Engineer: A glutamate on one helix of the target has a tyrosine, a leucine and a lysine of our nanobody gathered around it. The target is a winged helix family two-component transcriptional regulator from Lentisphaera, possibly just one domain of it.

Target: MRKILLVDDEPTVLKLTTMILERQNFEITSFDSPLKALEATDPNDYDLIISDLVMPKLNGLKFLKEIRNQAPDSKAIIISASADIARLQETDETDTQYLSKPFKFDELVDLINSVLE

Starting nanobody: EVQLVESGGGLVQAGGSLGLSCSASGLVSRLLYMGWYRQAPGKQREFVARISREGKAAYADTVKGRFTISRDNAKNTVYLQMNSLKPEDTAVYYCSSLSVELDKYWGQGTLVTVSS

Here is the predicted structure of the unmutated complex.
């Protein structure tokens, strides 16, 4: 069973995304804060990191950078508004995948399976 | 605004032990965790260990079971006890810390040499 770390500050999104991914036979550990995630987890235990880009006080790219300081080969999906994604993809030299809001959950599942392949 | 000072580096024979310490000063109340990285000659810097304010530790696989990180919150000091040292543990060891704003701070480094 593949393990996913999910970080998103929106409680409804966090709950719904967790439910959908668990029905796809993923093991989900979720946090509503990147600080809580960094404190509580070892990033080497996860096959994939999924994080929202914009969260209060902190952003998903700083979170992912610290994850990769500890686990350099971490696979990741950043969820962001469409206006930000083109700029991020141009400047991001890492193997990070991006998913634009709004998205259908089928799009998320397809991207996850693609990254894990 | 956060200053990290390492001590304890030196030369030790393979199979031996060495303890490192790192003192933090400045705006230490905002630190989420402190830890250690290392960089061997010609290699990328790599994670070794970290410990949270509450004492929760994490280790790189290459050092699990041989290295122990600990923390004295009253002194804002972290320690790395290194046992069963191998020549491949030879590196400059850097203290690091992460703030609640996810800003990373680094010490100047202390050299550990493990001879065969």
């Amino acid at each position: 069973m593949r393990k996913i770390l999910l970080v998103d500050d929106e409680p409804t999104v966090l709950k719904l995304t967790t439910m959908i991914l668990e029905r796809q036979n993923f093991e989900i550990t979720s946090f509503d804060s990147p600080l809580k995630a960094l404190e509580a987890t070892d990033p080497n235990d996860y096959d994939l990191i999924i994080s929202d880009l914009v969260m209060p006080k902190l952003n998903g790219l700083k979170f992912l950078k610290e994850i990769r300081n500890q686990a350099p080969d971490s696979k990741a999906i950043i969820i962001s508004a469409s206006a930000d994604i083109a700029r991020l993809q141009e400047t991001d030299e890492t193997d990070t995948q991006y998913l634009s809001k709004p998205f259908k959950f089928d799009e998320l599942v397809d991207l996850i399976n693609s990254v894990l392949e | 605004e956060v200053q990290l000072v390492e001590s304890g580096g030196g030369l030790v024979q393979a199979g031996g032990s060495l303890g490192l310490s790192c003192s933090a000063s400045g705006l230490v109340s905002r630190l989420l965790y402190m830890g250690w990285y290392r960089q061997a000659p010609g290699k990328q810097r790599e994670f070794v260990a970290r410990i949270s304010r509450e004492g929760k530790a994490a280790y790189a696989d290459t050092v699990k079971g041989r290295f122990t990180i600990s923390r004295d919150n009253a002194k804002n000091t972290v320690y790395l006890q290194m046992n069963s040292l191998k020549p491949e543990d030879t590196a400059v060891y850097y203290c690091s810390s992460l703030s609640v704003e996810l800003d990373k701070y680094w010490g100047q480094g202390t050299l550990v040499t493990v001879s065969s």

Analyst: That glutamate is Glu66, counting sequentially along each chain rather than by an antibody scheme. All structures and binding effects here are computed predictions, with no measurements behind them. Each mutant of the nanobody is compared with the parent sequence, the best design up to that point.

Engineer: Take Leu98→Arg/Glu101→Arg, both in CDR3. Leu98 rests against target Glu66, and the backbone of Glu101 hydrogen-bonds to target Lys62.

Analyst: The pair is expected to hurt badly. No reliable binding arrangement emerges. Added positive charge near the target's Lys62 may be unwelcome, but the two changes cannot be separated.

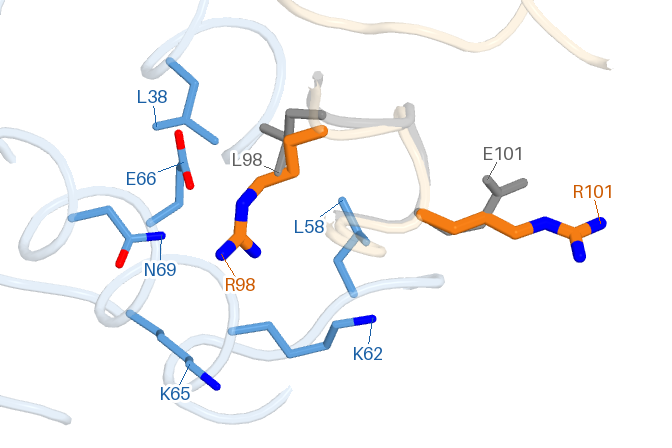
Leu98→Arg/Glu101→Arg overlaid on the parent pose near target Lys62 and Glu66, with old side chains gray, new ones orange and target residues blue. Dashes in these pictures mark polar contacts in a single prediction; only those that persist from model to model count as bonds in the text.

Engineer: What about Leu102→Trp? This CDR3 leucine nestles among the target's Leu35, Leu38, Leu58, Lys62 and Phe63.

Analyst: It is expected to hurt severely, leaving the placement of the nanobody uncertain. The patch is mostly hydrophobic, but tryptophan's rigid double ring is probably too bulky for it.

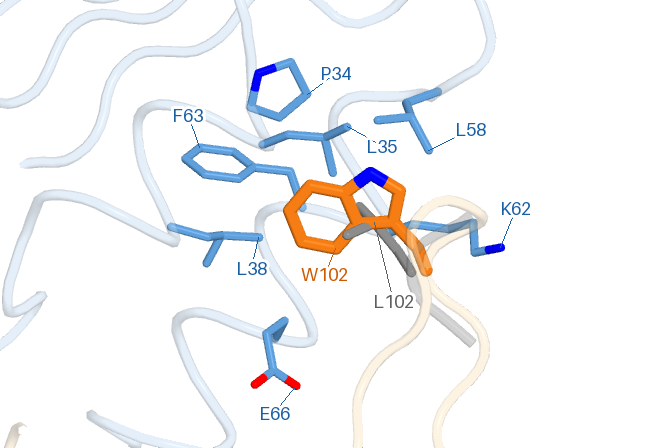
Leu102→Trp overlaid on the parent pose among target Leu35, Leu38, Leu58 and Phe63.

Engineer: And Ser52→Tyr in CDR2, where the serine only grazes target Glu39?

Analyst: That is expected to hurt a great deal. The model settles on no convincing complex, perhaps because a large ring has no room where the serine sits.

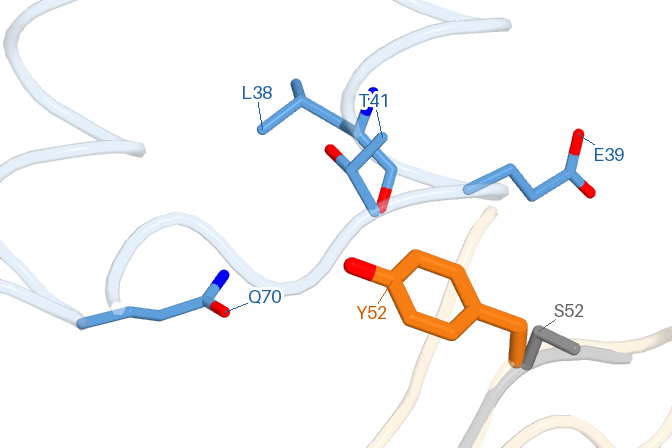
Ser52→Tyr overlaid on the parent pose near target Leu38, Glu39 and Thr41.

Engineer: Leu98→Phe puts an aromatic ring in place of the leucine lying against target Glu66. How does that fare?

Analyst: The ring is expected to hurt badly, and the docking becomes unreliable. Both side chains are hydrophobic, so I suspect that leucine's shape matters here.

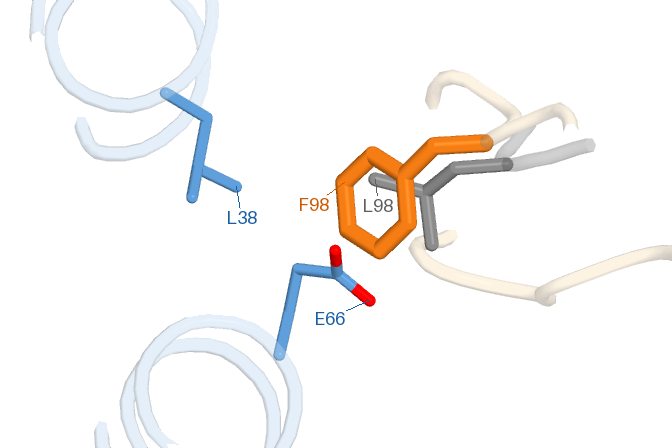
Leu98→Phe with target Leu38 and Glu66.

Engineer: In CDR1, Tyr33 leans on target Leu38 and Glu66 and hydrogen-bonds to Glu66 and Gln70. What does Tyr33→His do?

Analyst: It is expected to hurt severely, with no trustworthy complex to inspect. Histidine is shorter, and probably cannot both cover that surface and reach the partners of the tyrosine hydroxyl.

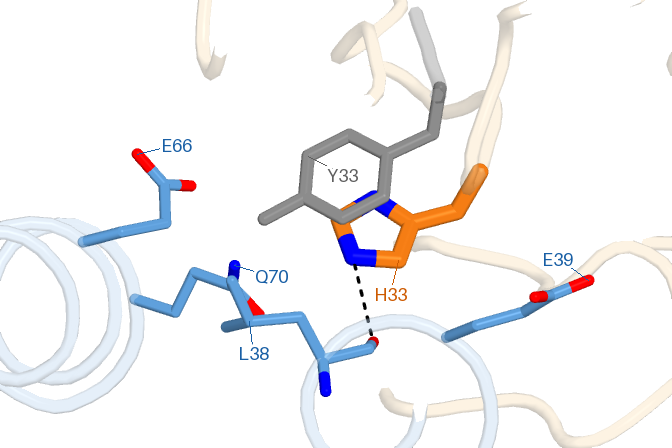
Tyr33→His with target Leu38, Glu66 and Gln70.

Engineer: Consider Tyr59→Lys/Leu98→Arg. Tyr59 in CDR2 brushes target Asp42, while Leu98 has its contact with target Glu66.

Analyst: Together they are expected to hurt greatly, and no clear binding mode remains. Placing positive charges near acidic residues evidently does not guarantee salt bridges. Both mutants carrying Arg98 fare poorly, which casts suspicion on it without isolating it.

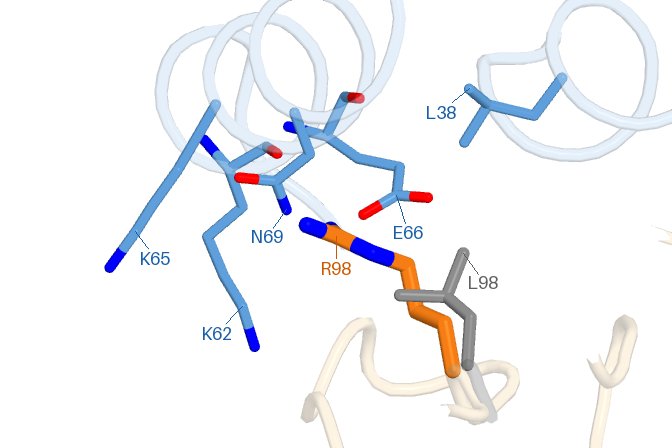
The Leu98→Arg change overlaid on the parent pose near target Lys62, Lys65 and Glu66.

Engineer: How about Tyr59→Gln alone, at that same light contact with target Asp42?

Analyst: It is expected to make little difference, so the parent sequence stays. Glutamine brushes Asp42 much as tyrosine does, suggesting that the ring contributes little at this edge of the interface.

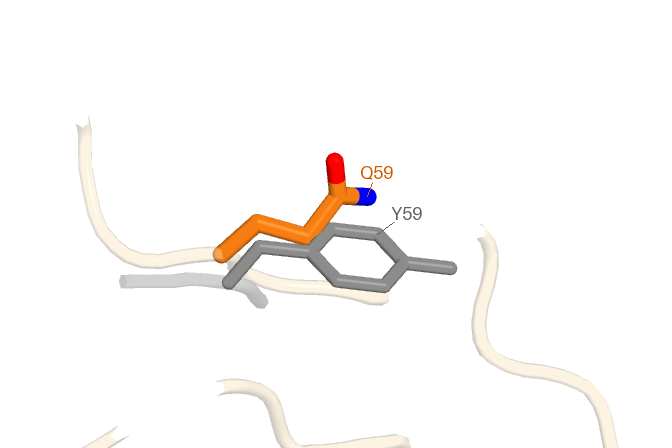
Tyr59→Gln, with no target residue close enough to be drawn.

Engineer: Leu98→Asn offers target Glu66 a polar neighbor in place of the leucine. What follows?

Analyst: This mutant is expected to hurt badly and yields no dependable complex. Asparagine can donate hydrogen bonds, but it gives up hydrophobic surface that may cover the glutamate's carbon chain or support CDR3.

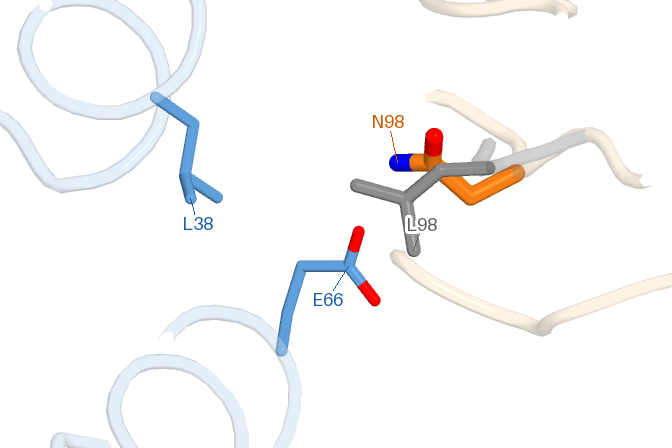
Leu98→Asn overlaid on the parent pose beside target Leu38 and Glu66.

Engineer: Now Lys56→Arg/Leu98→Tyr. Lys56 in CDR2 lies against target Ala40 and hydrogen-bonds to its backbone, and Leu98 meets target Glu66.

Analyst: The combination is expected to hurt severely, with the nanobody's position left unresolved. Tyr98 is a plausible cause, given the result with phenylalanine, though this pair cannot establish that.

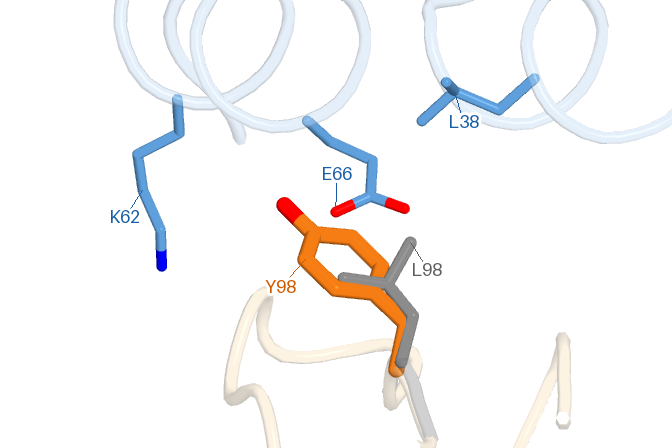
The Leu98→Tyr change overlaid on the parent pose near target Leu38, Lys62 and Glu66.

Engineer: What if Leu102→Ala shrinks the side chain sitting among the target's three leucines, Lys62 and Phe63?

Analyst: That is expected to hurt, though less drastically than tryptophan. Alanine only skims target Leu35, Lys57 and Leu58. The nanobody's Arg53 gains a salt bridge to target Glu39, but its Tyr33 stops packing against target Glu66 and its Lys56 lets go of target Ala40. An underfilled patch probably allows the whole interface to shift.

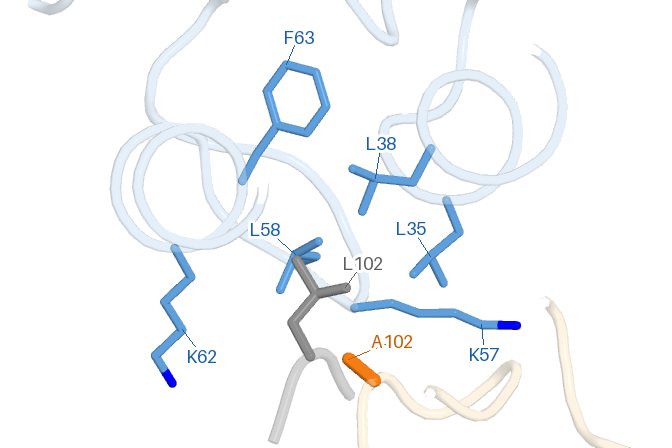
Leu102→Ala with target Leu35, Leu38, Lys57, Leu58 and Phe63.

Engineer: Then Lys56→Gly/Leu102→Asn? The lysine holds target Ala40, and the leucine fills the patch around target Phe63.

Analyst: These are expected to hurt greatly, and no credible arrangement is found. Glycine has no side chain to reach Ala40, and asparagine brings a polar amide to an oily surface. Either or both could be responsible.

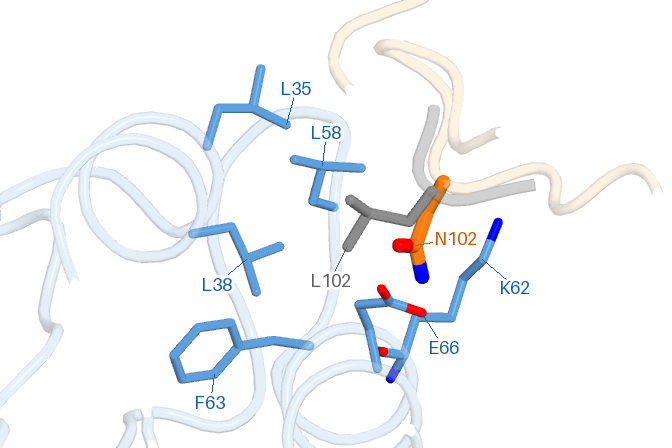
The Leu102→Asn change overlaid on the parent pose among target Leu35, Leu38 and Phe63.

Engineer: Val100→Leu lengthens a CDR3 residue that makes faint contact with target Leu35 and Leu58. What is the prediction?

Analyst: It is expected to help, and this mutant becomes the parent sequence. Leucine still touches those two residues only lightly. Meanwhile, the hydrogen bonds from nanobody Lys56 to target Ala40 and from nanobody Glu101 to target Lys62 disappear. The contacts therefore do not explain the gain.

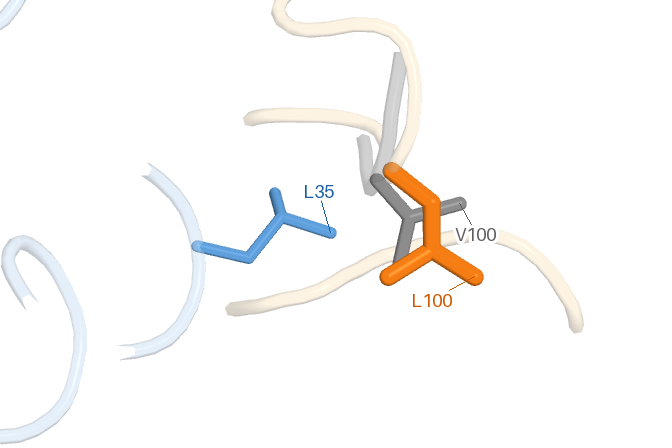
Val100→Leu beside target Leu35.

Engineer: On that parent sequence, take Tyr33→His/Leu100→Trp. Tyr33 engages target Leu38, Glu66 and Gln70, while Leu100 skirts target Leu35 and Leu58.

Analyst: This pair is expected to hurt badly, giving no reliable model of the complex. His33 alone does similar damage in the starting design, so we learn little about Trp100.

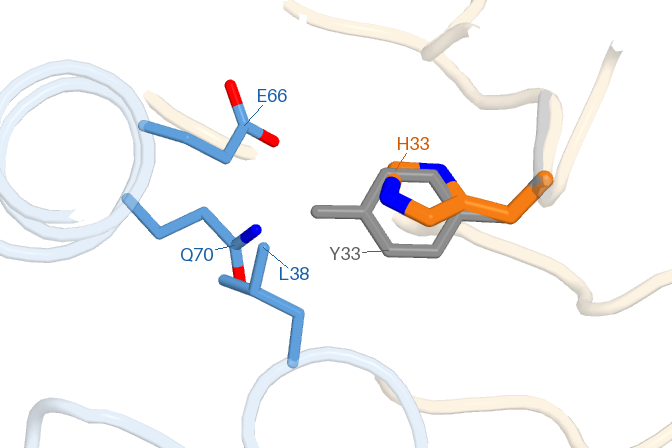
The Tyr33→His change overlaid on the parent pose near target Leu38, Glu66 and Gln70.

Engineer: What about Ser52→Thr/Ala58→Phe in CDR2? Ser52 now rests on target Glu39, and Ala58 has no consistent contact.

Analyst: The two together are expected to help, and both enter the parent sequence. Thr52 only grazes Glu39, but Phe58 spreads across the target's Glu39, Ala40, Thr41 and Asp42, where a helix runs into a loop. The nanobody's Arg50 also gains packing against target Gln70. The ring plausibly covers surface that alanine cannot reach, although neither change appears alone, so the credit belongs to the pair.

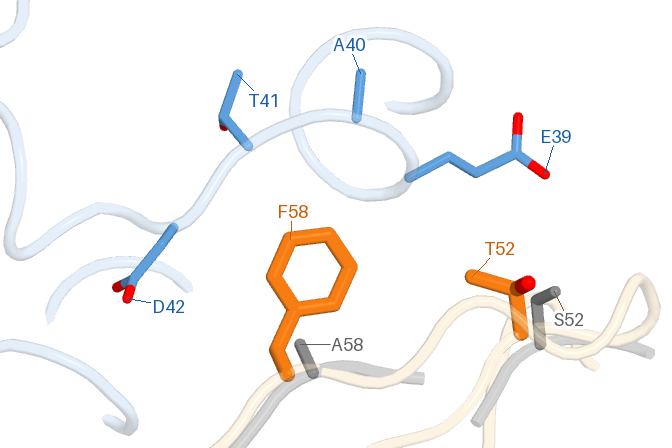
Ser52→Thr/Ala58→Phe with target Glu39, Ala40, Thr41 and Asp42.

Engineer: Arg53, also in CDR2, has no steady partner on the target. How does Arg53→Ile compare?

Analyst: It is expected to leave binding about the same, and it is not carried forward. Isoleucine finds no steady partner either, which may be why losing the charge matters so little.

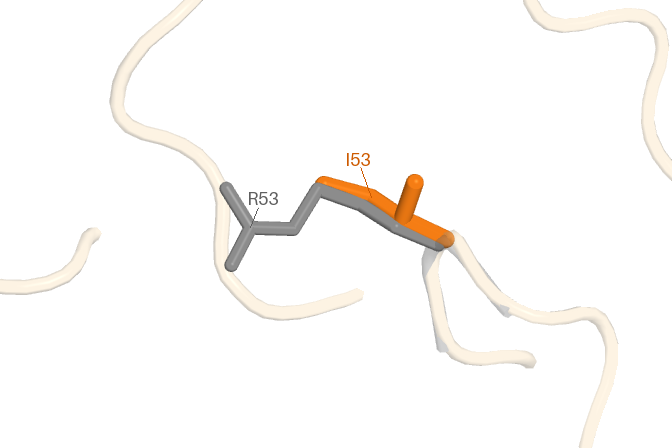
Arg53→Ile, with no target residue near enough to be shown.

Engineer: And Tyr33→Asn, replacing the ring that lies on target Leu38 and Glu66 and bonds to Glu66 and Gln70?

Analyst: Asparagine is expected to hurt. It makes only glancing contact with target Leu38 and Glu39, and the hydrogen bonds are gone. The nanobody's Thr52 settles against Glu39, while its Arg50 loses its packing on target Gln70. Like histidine, asparagine seems to lack tyrosine's reach.

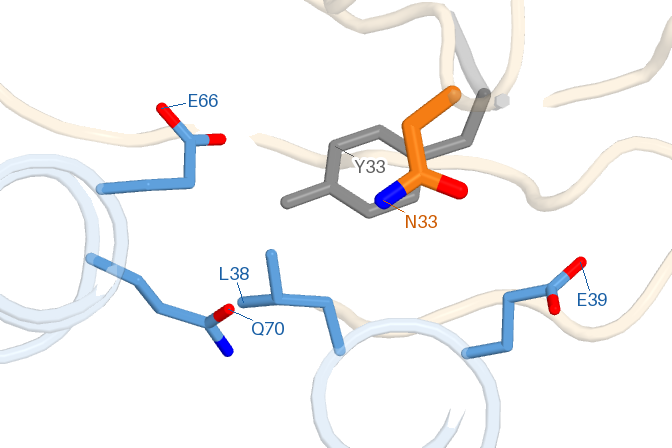
Tyr33→Asn with target Leu38, Glu39, Glu66 and Gln70.

Engineer: Arg50 in CDR2 hydrogen-bonds to the backbone of target Leu38 and Thr41, and both bonds to and lies against target Gln70. What happens with Arg50→Ser?

Analyst: The change is expected to hurt severely, and the binding mode becomes uncertain. Arginine's long side chain and several hydrogen-bond donors let it link separate stretches of the target. Serine is presumably far too short for that.

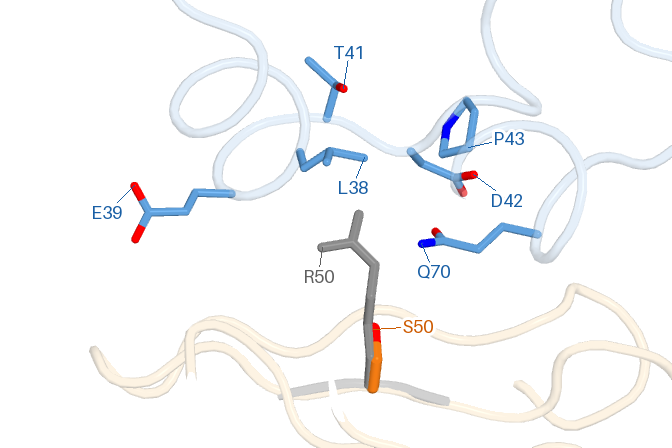
Arg50→Ser overlaid on the parent pose near target Leu38, Thr41 and Gln70.

Engineer: What of Lys56→Arg on its own? In the current parent sequence, the lysine again hydrogen-bonds to the backbone of target Ala40.

Analyst: It is expected to have little effect, so lysine stays. Arginine keeps the bond and adds some packing on Ala40, suggesting that either long donor serves. This also points toward Tyr98 as the trouble in the earlier pair, though the parent sequence differs.

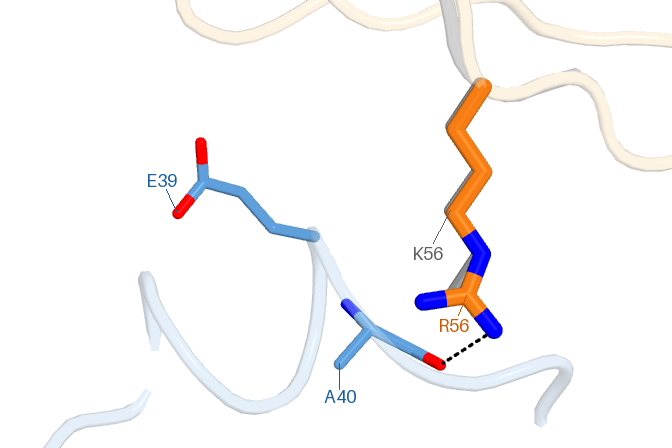
Lys56→Arg beside target Glu39 and Ala40.

Engineer: Which design comes out best overall?

Analyst: The one carrying Ser52→Thr/Ala58→Phe/Val100→Leu. It is predicted to bind far better than the starting nanobody, and its interface is modelled with confidence.

Final nanobody: EVQLVESGGGLVQAGGSLGLSCSASGLVSRLLYMGWYRQAPGKQREFVARITREGKAFYADTVKGRFTISRDNAKNTVYLQMNSLKPEDTAVYYCSSLSLELDKYWGQGTLVTVSS

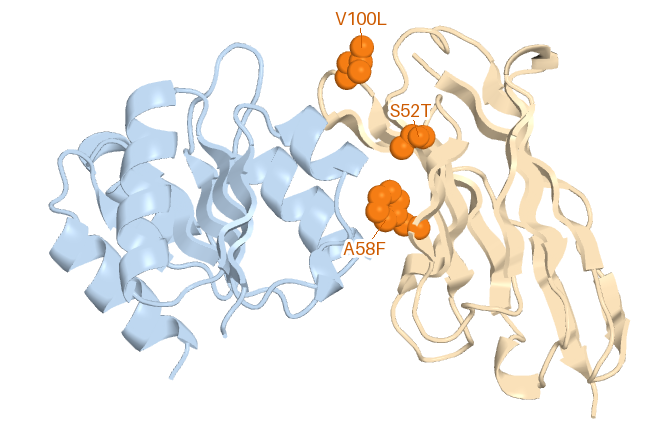
The whole final complex, with the target pale blue, the nanobody pale orange and the side chains that differ from the start as orange spheres.

Engineer: So what does this target want from a binder?

Analyst: The predictions favor a close fit at four nanobody positions. Position 33 needs tyrosine's ring and hydroxyl to span target Leu38, Glu66 and Gln70. Position 50 needs a long donor, arginine, to reach the target's Gln70 and the backbone of its Leu38 and Thr41. Position 98 favors leucine against target Glu66. Position 102 favors leucine too, which in the final design fits among target Pro34, Leu35, Lys62 and Phe63.

Around that core, the predictions favor leucine at 100, and phenylalanine at 58 together with threonine at 52. The nanobody's Asp103 and Lys104 form salt bridges with target Lys62 and Glu66 respectively, and its framework Tyr37 and Phe47 rest on target Asn69 and Gln70, though no mutant probes those four. Isoleucine at 53, arginine at 56 and glutamine at 59 appear tolerated.

What the predictions disfavor is a shorter side chain at 33 or 50, a large ring at 52, an aromatic or polar replacement at 98, and anything much larger or smaller than leucine at 102.